User: What chemical problem does this site on the glutaredoxin family protein from Actinomadura logoneensis pose for an antibody Fv?

Target: MLGKPGCHLCDVAREVILRVVADEGVRFEERDITRDEELHREYWEQIPVTLVNGVQTDYWRVNEKRLRAAIAKRRS

Starting Fv: VH: QVQLQESGPGLVKPSQTLSLTCTVSAYSFSPLYYWNWIRQHPGKGLEWIGYINLSGTTRYNPSLKSRVTISRDTSKNQFSLKLSSVTAADTAVYYCARLDKATVKFSWGQGTTLTVSS VL: DIQMTQSPSSLSASVGDRVTITCRASQNILHRLAWYQQKPGKVPKPLIYSADELESGVPSRFSGSGSGTDFTLTISSLQPEDVATYFCHQFFKPPQTFGAGTKLELK

Backbone model:
């Protein structure tokens, strides 16, 4: 997930992602776009940005069903 | 439920500046909202003009950006559109609309007709 | 700019027919597509948000599907009150853009 400190939507998205990754047994990492000029320029209006293996799957809101489907597709 | 209402002069002359206001009822501004202006030309489709957010960040349609200013007055629950140097091609129904990032939903105003005529 | 190609531009159908309207985006817009119904002299009415999620108060005969570049609005059983023009709207990336519209008429 790409986000920043103090982002309310990022907190909401993180709760959904943490539940999904616990169930699916996959690794989760979060990056702060305020610490990377290129990420900030590209994504500042879209945070939180959800990616599965580097492919963007959602932004602003995380749809749990879509996230699970994206994880399943990347596993096989 | 949020309600948006456009207001404006109805008629402007060519070369003048069009000024429209959107009043937001039942509701405060939030950083989660984008406040849009959209227009619909007679016999043509819908055209996005631009938006403003709570921090004052704006984005404009490149086709209009040299003539467009969108501003807000949070104390009056209003945001405004100014379009300079109007021509007959700017005759349209003008809508304001709110995008809520949390729900990914648009809420539309009722529209106001603006005619550019000599 | 992201172009939205909407088809057909018009169609006629009978009450009870299944109606399908499509929009194609010139690039991937994920699920950031809305569908609107507009009747003459009225504001566009939201039907579908986020490609496939039904707006509150919209009859269940309306549905949306698709993601990425290809999107479909379906009316499972056309009713007389569904006569309108339908638009798709992408808001993935500014400038936001709309399909040209589909006029739906009764036979």
């Amino acid at each position: 997930m790409l986000g920043k400190p103090g982002c309310h939507l990022c907190d909401v998205a993180r709760e959904v992602i943490l539940r999904v990754v616990a169930d699916e047994g996959v690794r989760f990492e979060e990056r702060d776009i305020t610490r990377d000029e290129e990420l900030h320029r590209e994504y500042w209006e879209q945070i939180p940005v959800t990616l599965v293996n580097g492919v963007q799957t959602d932004y602003w809101r995380v749809n749990e069903k879509r996230l699970r489907a994206a994880i399943a597709k990347r596993r096989s | 439920q949020v309600q948006l209402q456009e207001s404006g002069p109805g008629l402007v002359k060519p070369s003048q500046t069009l000024s429209l206001t959107c009043t937001v009822s039942a509701y405060s501004f939030s950083p989660l909202y984008y406040w849009n202006w959209i227009r619909q030309h007679p016999g043509k489709g819908l055209e996005w003009i631009g938006y403003i957010n709570l921090s004052g960040t704006t984005r404009y349609n490149p086709s209009l950006k040299s003539r467009v200013t969108i501003s807000r007055d949070t104390s009056k629950n209003q945001f405004s559109l100014k379009l300079s140097s109007v021509t007959a091609a700017d005759t349209a129904v003008y809508y304001c609309a709110r995008l809520d990032k949390a729900t990914v939903k648009f809420s539309w105003g009722q529209g106001t007709t603006l005619t550019v005529s000599s | 700019d992201i172009q939205m190609t909407q088809s057909p531009s018009s169609l006629s159908a009978s009450v009870g027919d299944r109606v399908t309207i499509t929009c194609r985006a010139s690039q991937n817009i994920l699920h950031r597509l809305a569908w609107y119904q507009q009747k003459p002299g009225k504001v566009p009415k939201p039907l579908i948000y986020s490609a496939d999620e039904l707006e509150s108060g919209v009859p269940s005969r309306f549905s949306g599907s698709g993601s990425g570049t290809d999107f479909t609005l379906t009316i499972s059983s056309l009713q007389p009150e569904d006569v309108a023009t339908y638009f798709c709207h992408q808001f993935f990336k500014p400038p936001q853009t709309f399909g040209a519209g589909t006029k739906l008429e009764l036979k």

Expert: It mixes large aromatics (Trp44, Tyr59, Trp60) and Leu9 with acids (Glu45, Asp58) and bases (Arg61, Arg66). A binder must cover greasy surfaces while leaving charges a partner or access to water. All structures and outcomes here are computed, not measured, and real binding may differ. H: and L: mark heavy and light chain residues, numbered sequentially along each chain; target residues have no prefix.

User: If H:Thr103Tyr were made in CDR-H3, would binding suffer?

Expert: No, it is predicted to hold steady. The threonine's backbone hydrogen-bonds to Arg61, whereas tyrosine only grazes it. H:Val104 also leaves Arg61, and H:Tyr34 trades Trp60 packing for a hydrogen bond to Glu45. The starting design remains the running best.

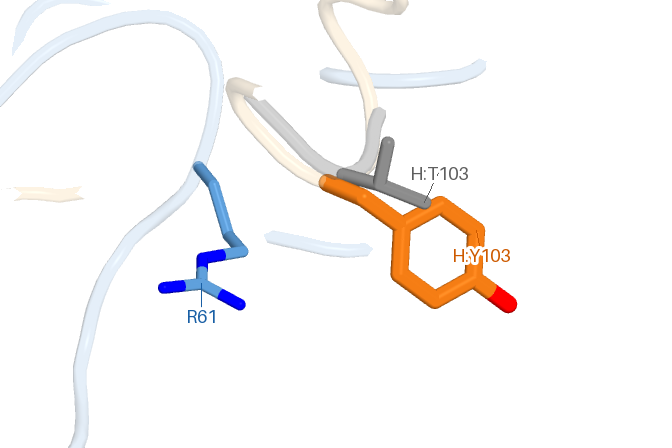
H:Thr103Tyr beside Arg61, with the old side chain gray, the new one orange and target residues blue. Throughout, dashed lines are the polar contacts of just the one model drawn; some don't hold up in repeat predictions, and the text doesn't count them.

User: Relative to the running best, is H:Lys101Phe/L:His31Gln/L:Phe92Ser a tighter or looser binder?

Expert: Far looser, by prediction. Originally H:Lys101 in CDR-H3 lies against Leu9 and Trp60, L:His31 in CDR-L1 against Arg66, and L:Phe92 in CDR-L3 against Tyr59, which its backbone also hydrogen-bonds. The variant has no reliable pose. Losing the ring beside Tyr59 could hurt, but no substitution can be singled out.

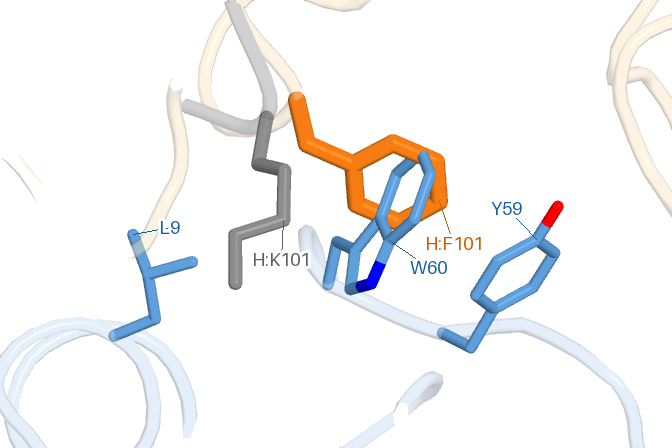
H:Lys101Phe with Leu9, Tyr59 and Trp60, the variant overlaid on the earlier design's pose.

User: Would you expect L:His31Ser to help engage the target?

Expert: No, predicted engagement seems unaffected. Serine keeps histidine's contact with Arg66 and adds a hydrogen bond, so the ring appears dispensable. The substitution is not kept.

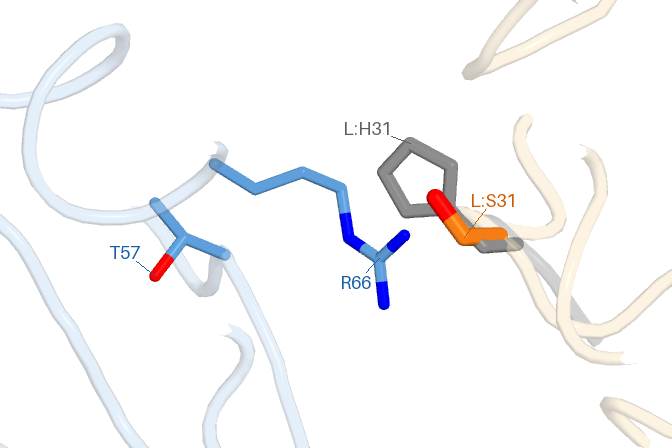
L:His31Ser with Thr57 and Arg66.

User: Would binding suffer with H:Leu99Val/L:Leu30Asn?

Expert: Yes, the model says it would. H:Leu99 in CDR-H3 rests on Trp60, and L:Leu30 in CDR-L1 on Gln56 and Tyr59. Shortening one and making the other polar may weaken hydrophobic packing, but the variant's placement is too uncertain to show this.

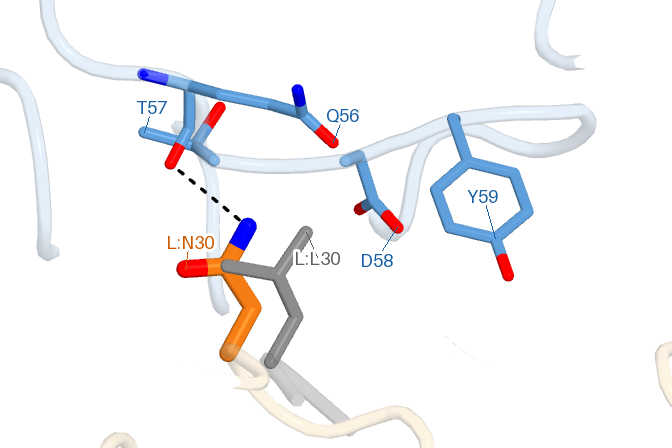
L:Leu30Asn with Gln56, Thr57, Asp58 and Tyr59.

User: Is H:Leu32Phe/L:Leu30Val/L:Phe92Tyr tighter or looser?

Expert: Looser, as modelled. H:Leu32 in CDR-H1 normally covers Leu9, while the two light chain residues flank Tyr59. Even these conservative changes leave no trustworthy pose, and their separate effects are unknown.

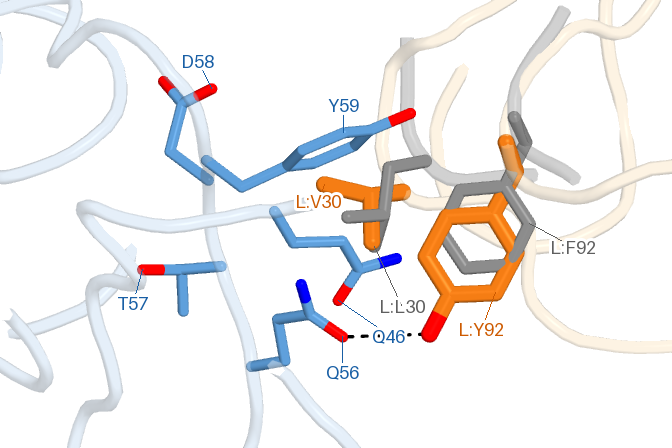
L:Leu30Val/L:Phe92Tyr with Gln46, Gln56, Thr57, Asp58 and Tyr59.

User: Should H:Leu32Asn/H:Tyr34Glu/H:Tyr51Gly, across CDR-H1 and CDR-H2, help engagement?

Expert: No, the prediction is about level. Asparagine still meets Leu9, glutamate loses most of the tyrosine's contact with Trp60, and glycine gives up the hydrogen bond to Glu45. New hydrogen bonds from L:Ser50 to Arg61 and L:Glu53 to Asn63 may compensate. The starting design stays.

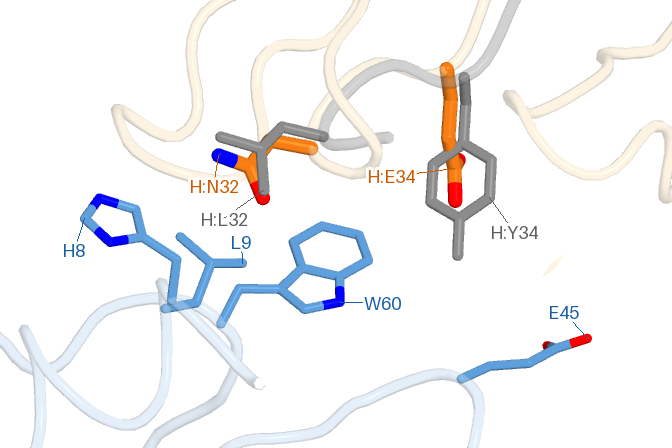
H:Leu32Asn/H:Tyr34Glu with His8, Leu9, Glu45 and Trp60.

User: If L:Arg32Phe were made in CDR-L1, would binding suffer?

Expert: No, predicted binding actually improves, making this the running best. Arginine forms a salt bridge with Asp58 and both packs against Tyr59 and hydrogen-bonds its backbone. Phenylalanine gives up those polar bonds but contacts both Tyr59 and Trp60. Elsewhere, H:Tyr34 gains a hydrogen bond to Glu45 and L:Leu30 leaves Tyr59. Burying aromatic surface probably repays more than the salt bridge, whose partners must shed water to pair.

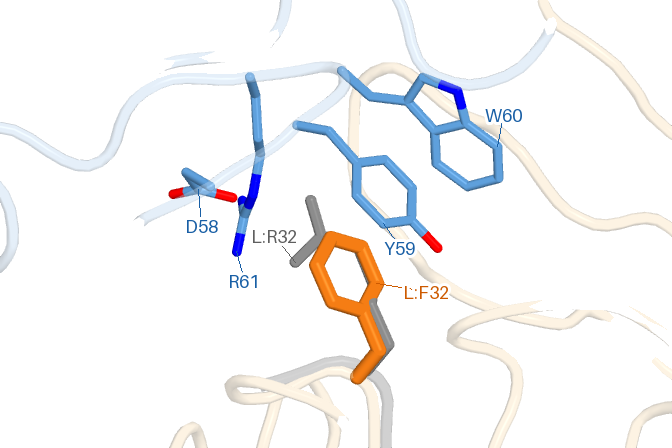
L:Arg32Phe with Asp58, Tyr59, Trp60 and Arg61.

User: Is H:Thr57Tyr, in CDR-H2, tighter or looser than the running best?

Expert: Tighter, by prediction, and it is carried forward. Threonine touches only Trp44; tyrosine reaches Glu45 too, plausibly covering more of this helix. H:Val104 also gains Trp60, while H:Lys101 loses Leu9.

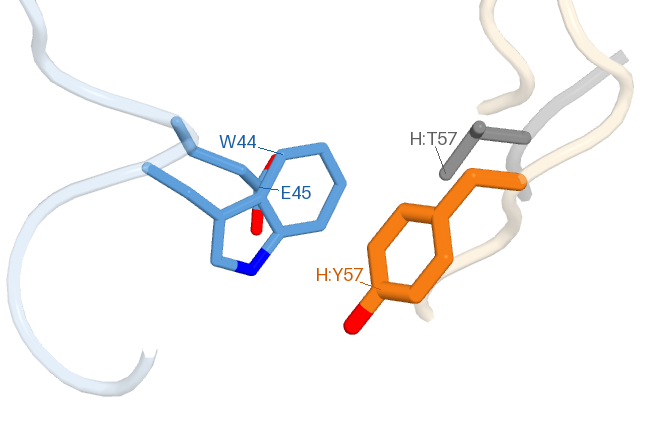
H:Thr57Tyr with Trp44 and Glu45.

User: Would you expect H:Leu54Phe/L:Tyr49Ala, in CDR-H2 and the light framework, to help?

Expert: Yes, it is expected to help, and both substitutions join the running best. Neither position holds a stable target contact before or after, though H:Lys101 regains Leu9. The contacts do little to explain this gain or apportion it.

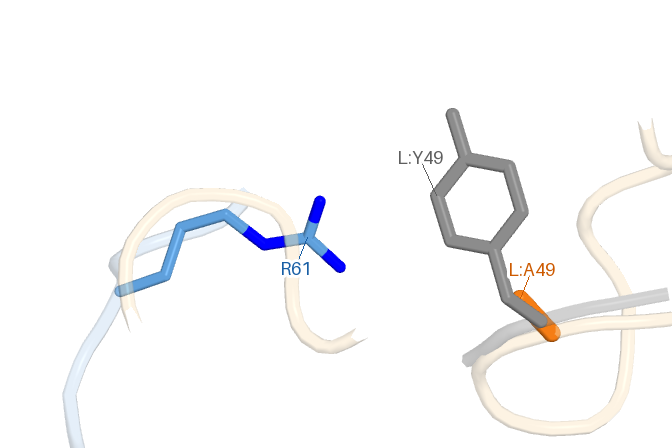
L:Tyr49Ala with Arg61.

User: Would binding suffer with H:Tyr34Phe in CDR-H1?

Expert: No, modelled binding holds steady, so the running best is unchanged. Removing the hydroxyl ends its hydrogen bond to Glu45, but the ring stays on Trp60 and packs against Glu45. H:Asn53 now hydrogen-bonds Glu45, perhaps substituting for the hydroxyl, and touches Trp44; H:Tyr51 also packs against Glu45.

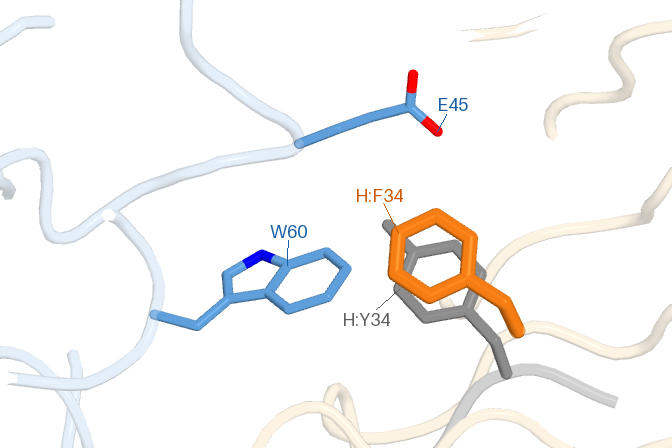
H:Tyr34Phe with Glu45 and Trp60.

User: Is H:Ala102Ser, in CDR-H3, tighter or looser?

Expert: Neither; predicted affinity roughly matches the running best, which stays. Both residues merely brush Leu9 and Arg61, and the hydroxyl finds no target partner.

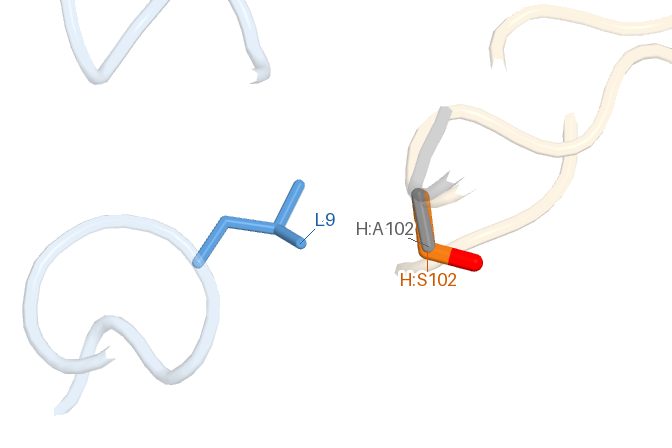
H:Ala102Ser with Leu9.

User: Should H:Leu32Pro help engagement?

Expert: No, it is predicted to hinder it. Proline loses leucine's contact with Leu9, and L:Phe32 leaves Trp60. New CDR-H2 contacts with Trp44 and Glu45 do not make up for it. Since asparagine is tolerated here in an earlier combination, proline's short reach or constrained backbone may matter more than the loss of leucine itself.

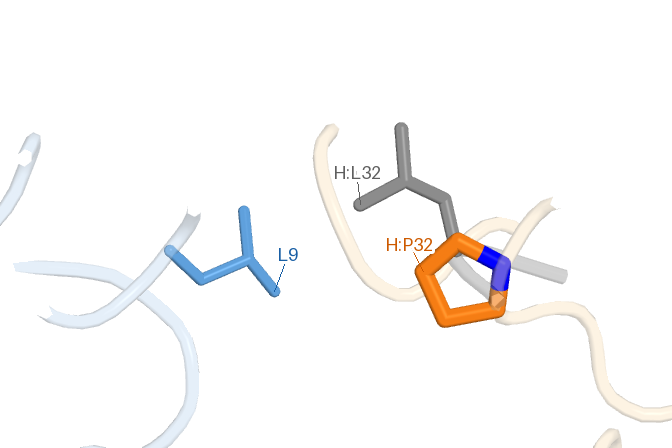
H:Leu32Pro with Leu9.

User: If L:Leu30Pro were made, would binding suffer?

Expert: Yes, severely, according to the model. Contact shifts from Gln56 to Thr57, L:Phe92 picks up Gln56, and L:Phe32 loses Trp60. Proline may reshape CDR-L1 and disturb that nearby aromatic packing.

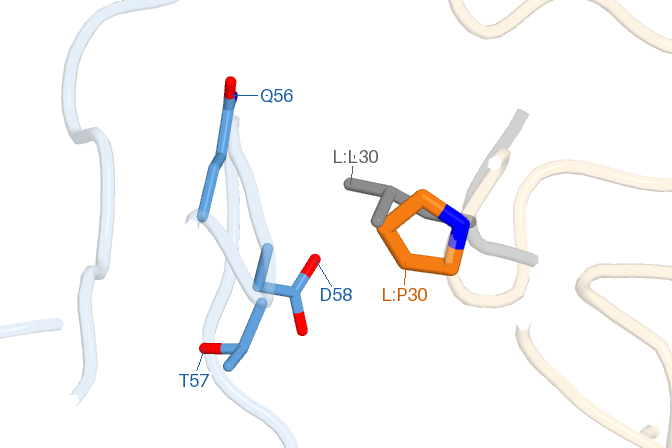
L:Leu30Pro with Gln56, Thr57 and Asp58.

User: Is H:Tyr57Phe/H:Val104Phe/L:Ser50His tighter or looser?

Expert: Much looser, by prediction. H:Phe57 keeps Trp44 but loses Glu45. H:Phe104 in CDR-H3 touches Trp60 as well as valine's partner, Arg61. L:His50 in CDR-L2 keeps the backbone bond to Arg66 but swaps serine's hydrogen bond to Arg61 for one to Arg66, while H:Ala102 gains a backbone bond to Arg61. Crowding near Arg61 is possible, though the contacts do not identify a cause.

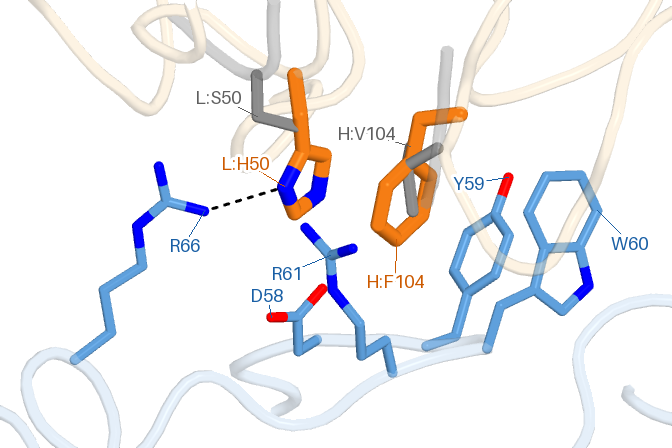
H:Val104Phe/L:Ser50His with Asp58, Tyr59, Trp60, Arg61 and Arg66.

User: Would you expect H:Pro31Glu/H:Tyr34Phe/H:Ala102Ser to help?

Expert: Yes, the model expects it to, and all three enter the running best. Position H:31 in CDR-H1 makes no lasting target contact either way, and H:Ser102 stays peripheral. H:Phe34 again trades its hydrogen bond for packing, with H:Tyr51 and H:Asn53 closing around Glu45. Arg66 loses its salt bridge with L:Asp52 and backbone bond with L:Ser50. The latter two substitutions are each neutral alone, which suggests an indirect effect of H:Pro31Glu or of the combination.

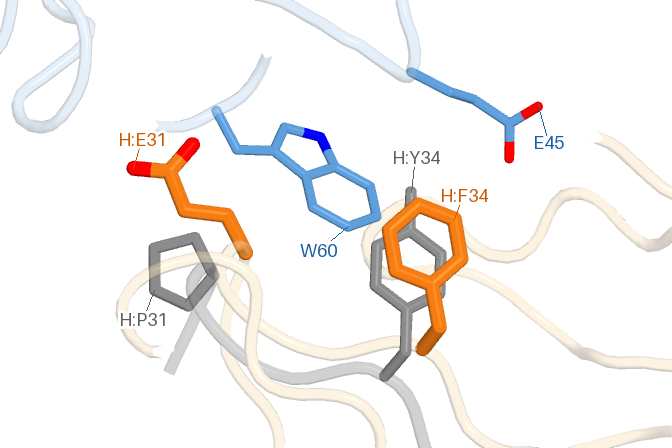
H:Tyr34Phe/H:Pro31Glu with Glu45 and Trp60.

User: Would binding suffer with H:Leu32Tyr/H:Tyr57Leu/H:Arg59Glu?

Expert: Yes, the predicted loss is large. H:Tyr32 still touches Leu9 and H:Leu57 still touches Trp44. In CDR-H2, however, H:Arg59's salt bridge and packing with Glu45 disappear, as does the packing of H:Tyr51 on Glu45 and H:Asn53 on Trp44. Repulsion between the glutamates is a plausible cause, though the trial does not isolate it.

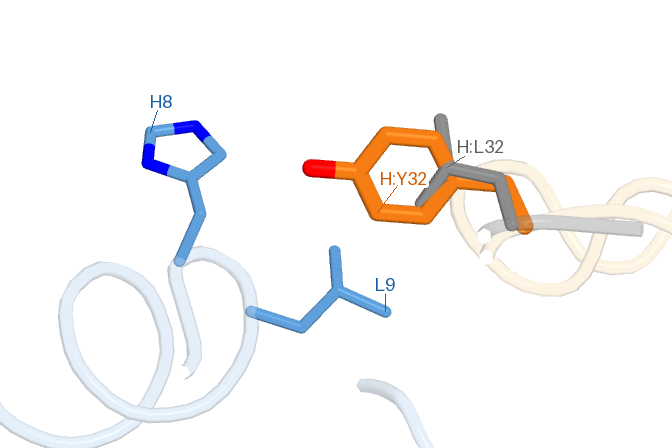
H:Leu32Tyr with His8 and Leu9.

User: Is L:His31Gln on its own tighter or looser?

Expert: Neither; computed affinity is about the same, and it is not kept. Histidine now packs against and hydrogen-bonds both Asp58 and Arg66. Glutamine retains the bond to Asp58 and the packing on Arg66, which apparently suffices.

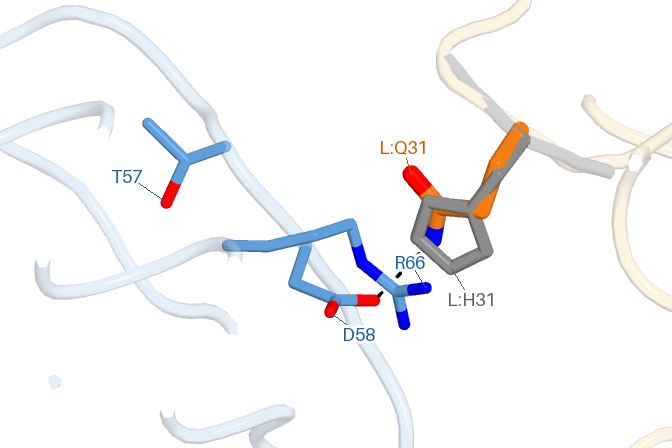
L:His31Gln with Thr57, Asp58 and Arg66.

User: Which design comes out best overall?

Expert: The one carrying H:Pro31Glu/H:Tyr34Phe/H:Leu54Phe/H:Thr57Tyr/H:Ala102Ser/L:Arg32Phe/L:Tyr49Ala. It is predicted to bind far better than the start, with a confidently modelled interface.

Final Fv: VH: QVQLQESGPGLVKPSQTLSLTCTVSAYSFSELYFWNWIRQHPGKGLEWIGYINFSGYTRYNPSLKSRVTISRDTSKNQFSLKLSSVTAADTAVYYCARLDKSTVKFSWGQGTTLTVSS VL: DIQMTQSPSSLSASVGDRVTITCRASQNILHFLAWYQQKPGKVPKPLIASADELESGVPSRFSGSGSGTDFTLTISSLQPEDVATYFCHQFFKPPQTFGAGTKLELK

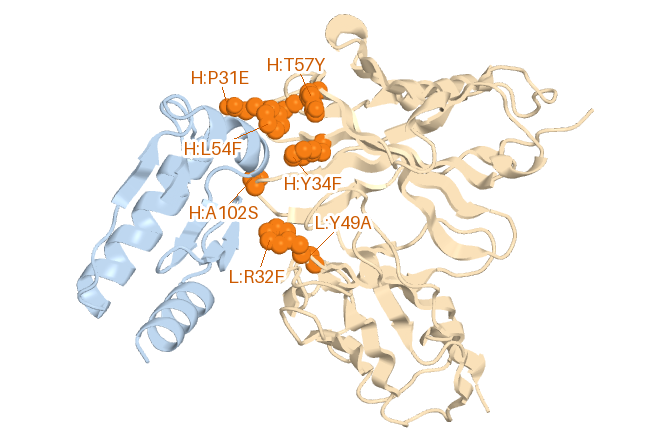
The whole final complex, with the target pale blue, the binder pale orange and side chains that differ from the start as orange spheres.

User: What does this target want from a binder?

Expert: The predictions favor aromatic cover for its aromatics: phenylalanine at L:32 against Tyr59 and Trp60, and tyrosine at H:57 against Trp44. These are the substitutions that help on their own. In the final model, L:Phe92 also covers Tyr59 and H:Phe54 reaches Trp44 and Glu45. H:Phe34, H:Leu99, H:Lys101 and H:Val104 surround Trp60, and H:Leu32 meets Leu9.

The favored design gives Glu45 a positive partner, H:Arg59, and hydrogen bonds from H:Tyr51 and H:Asn53, while L:Glu53 and L:Ser50 serve Arg61. Salt bridges to Asp58 and Arg66 appear dispensable. L:31 accepts histidine, serine or glutamine, H:34 either tyrosine or phenylalanine, and H:102 alanine or serine.

The predictions argue against proline at H:32 or L:30, and every tested variant that replaces L:Leu30 fares worse. On weaker evidence, from combined substitutions only, they also discourage an acid facing Glu45, added bulk around Arg61, and replacing H:Leu99, H:Lys101 or L:Phe92.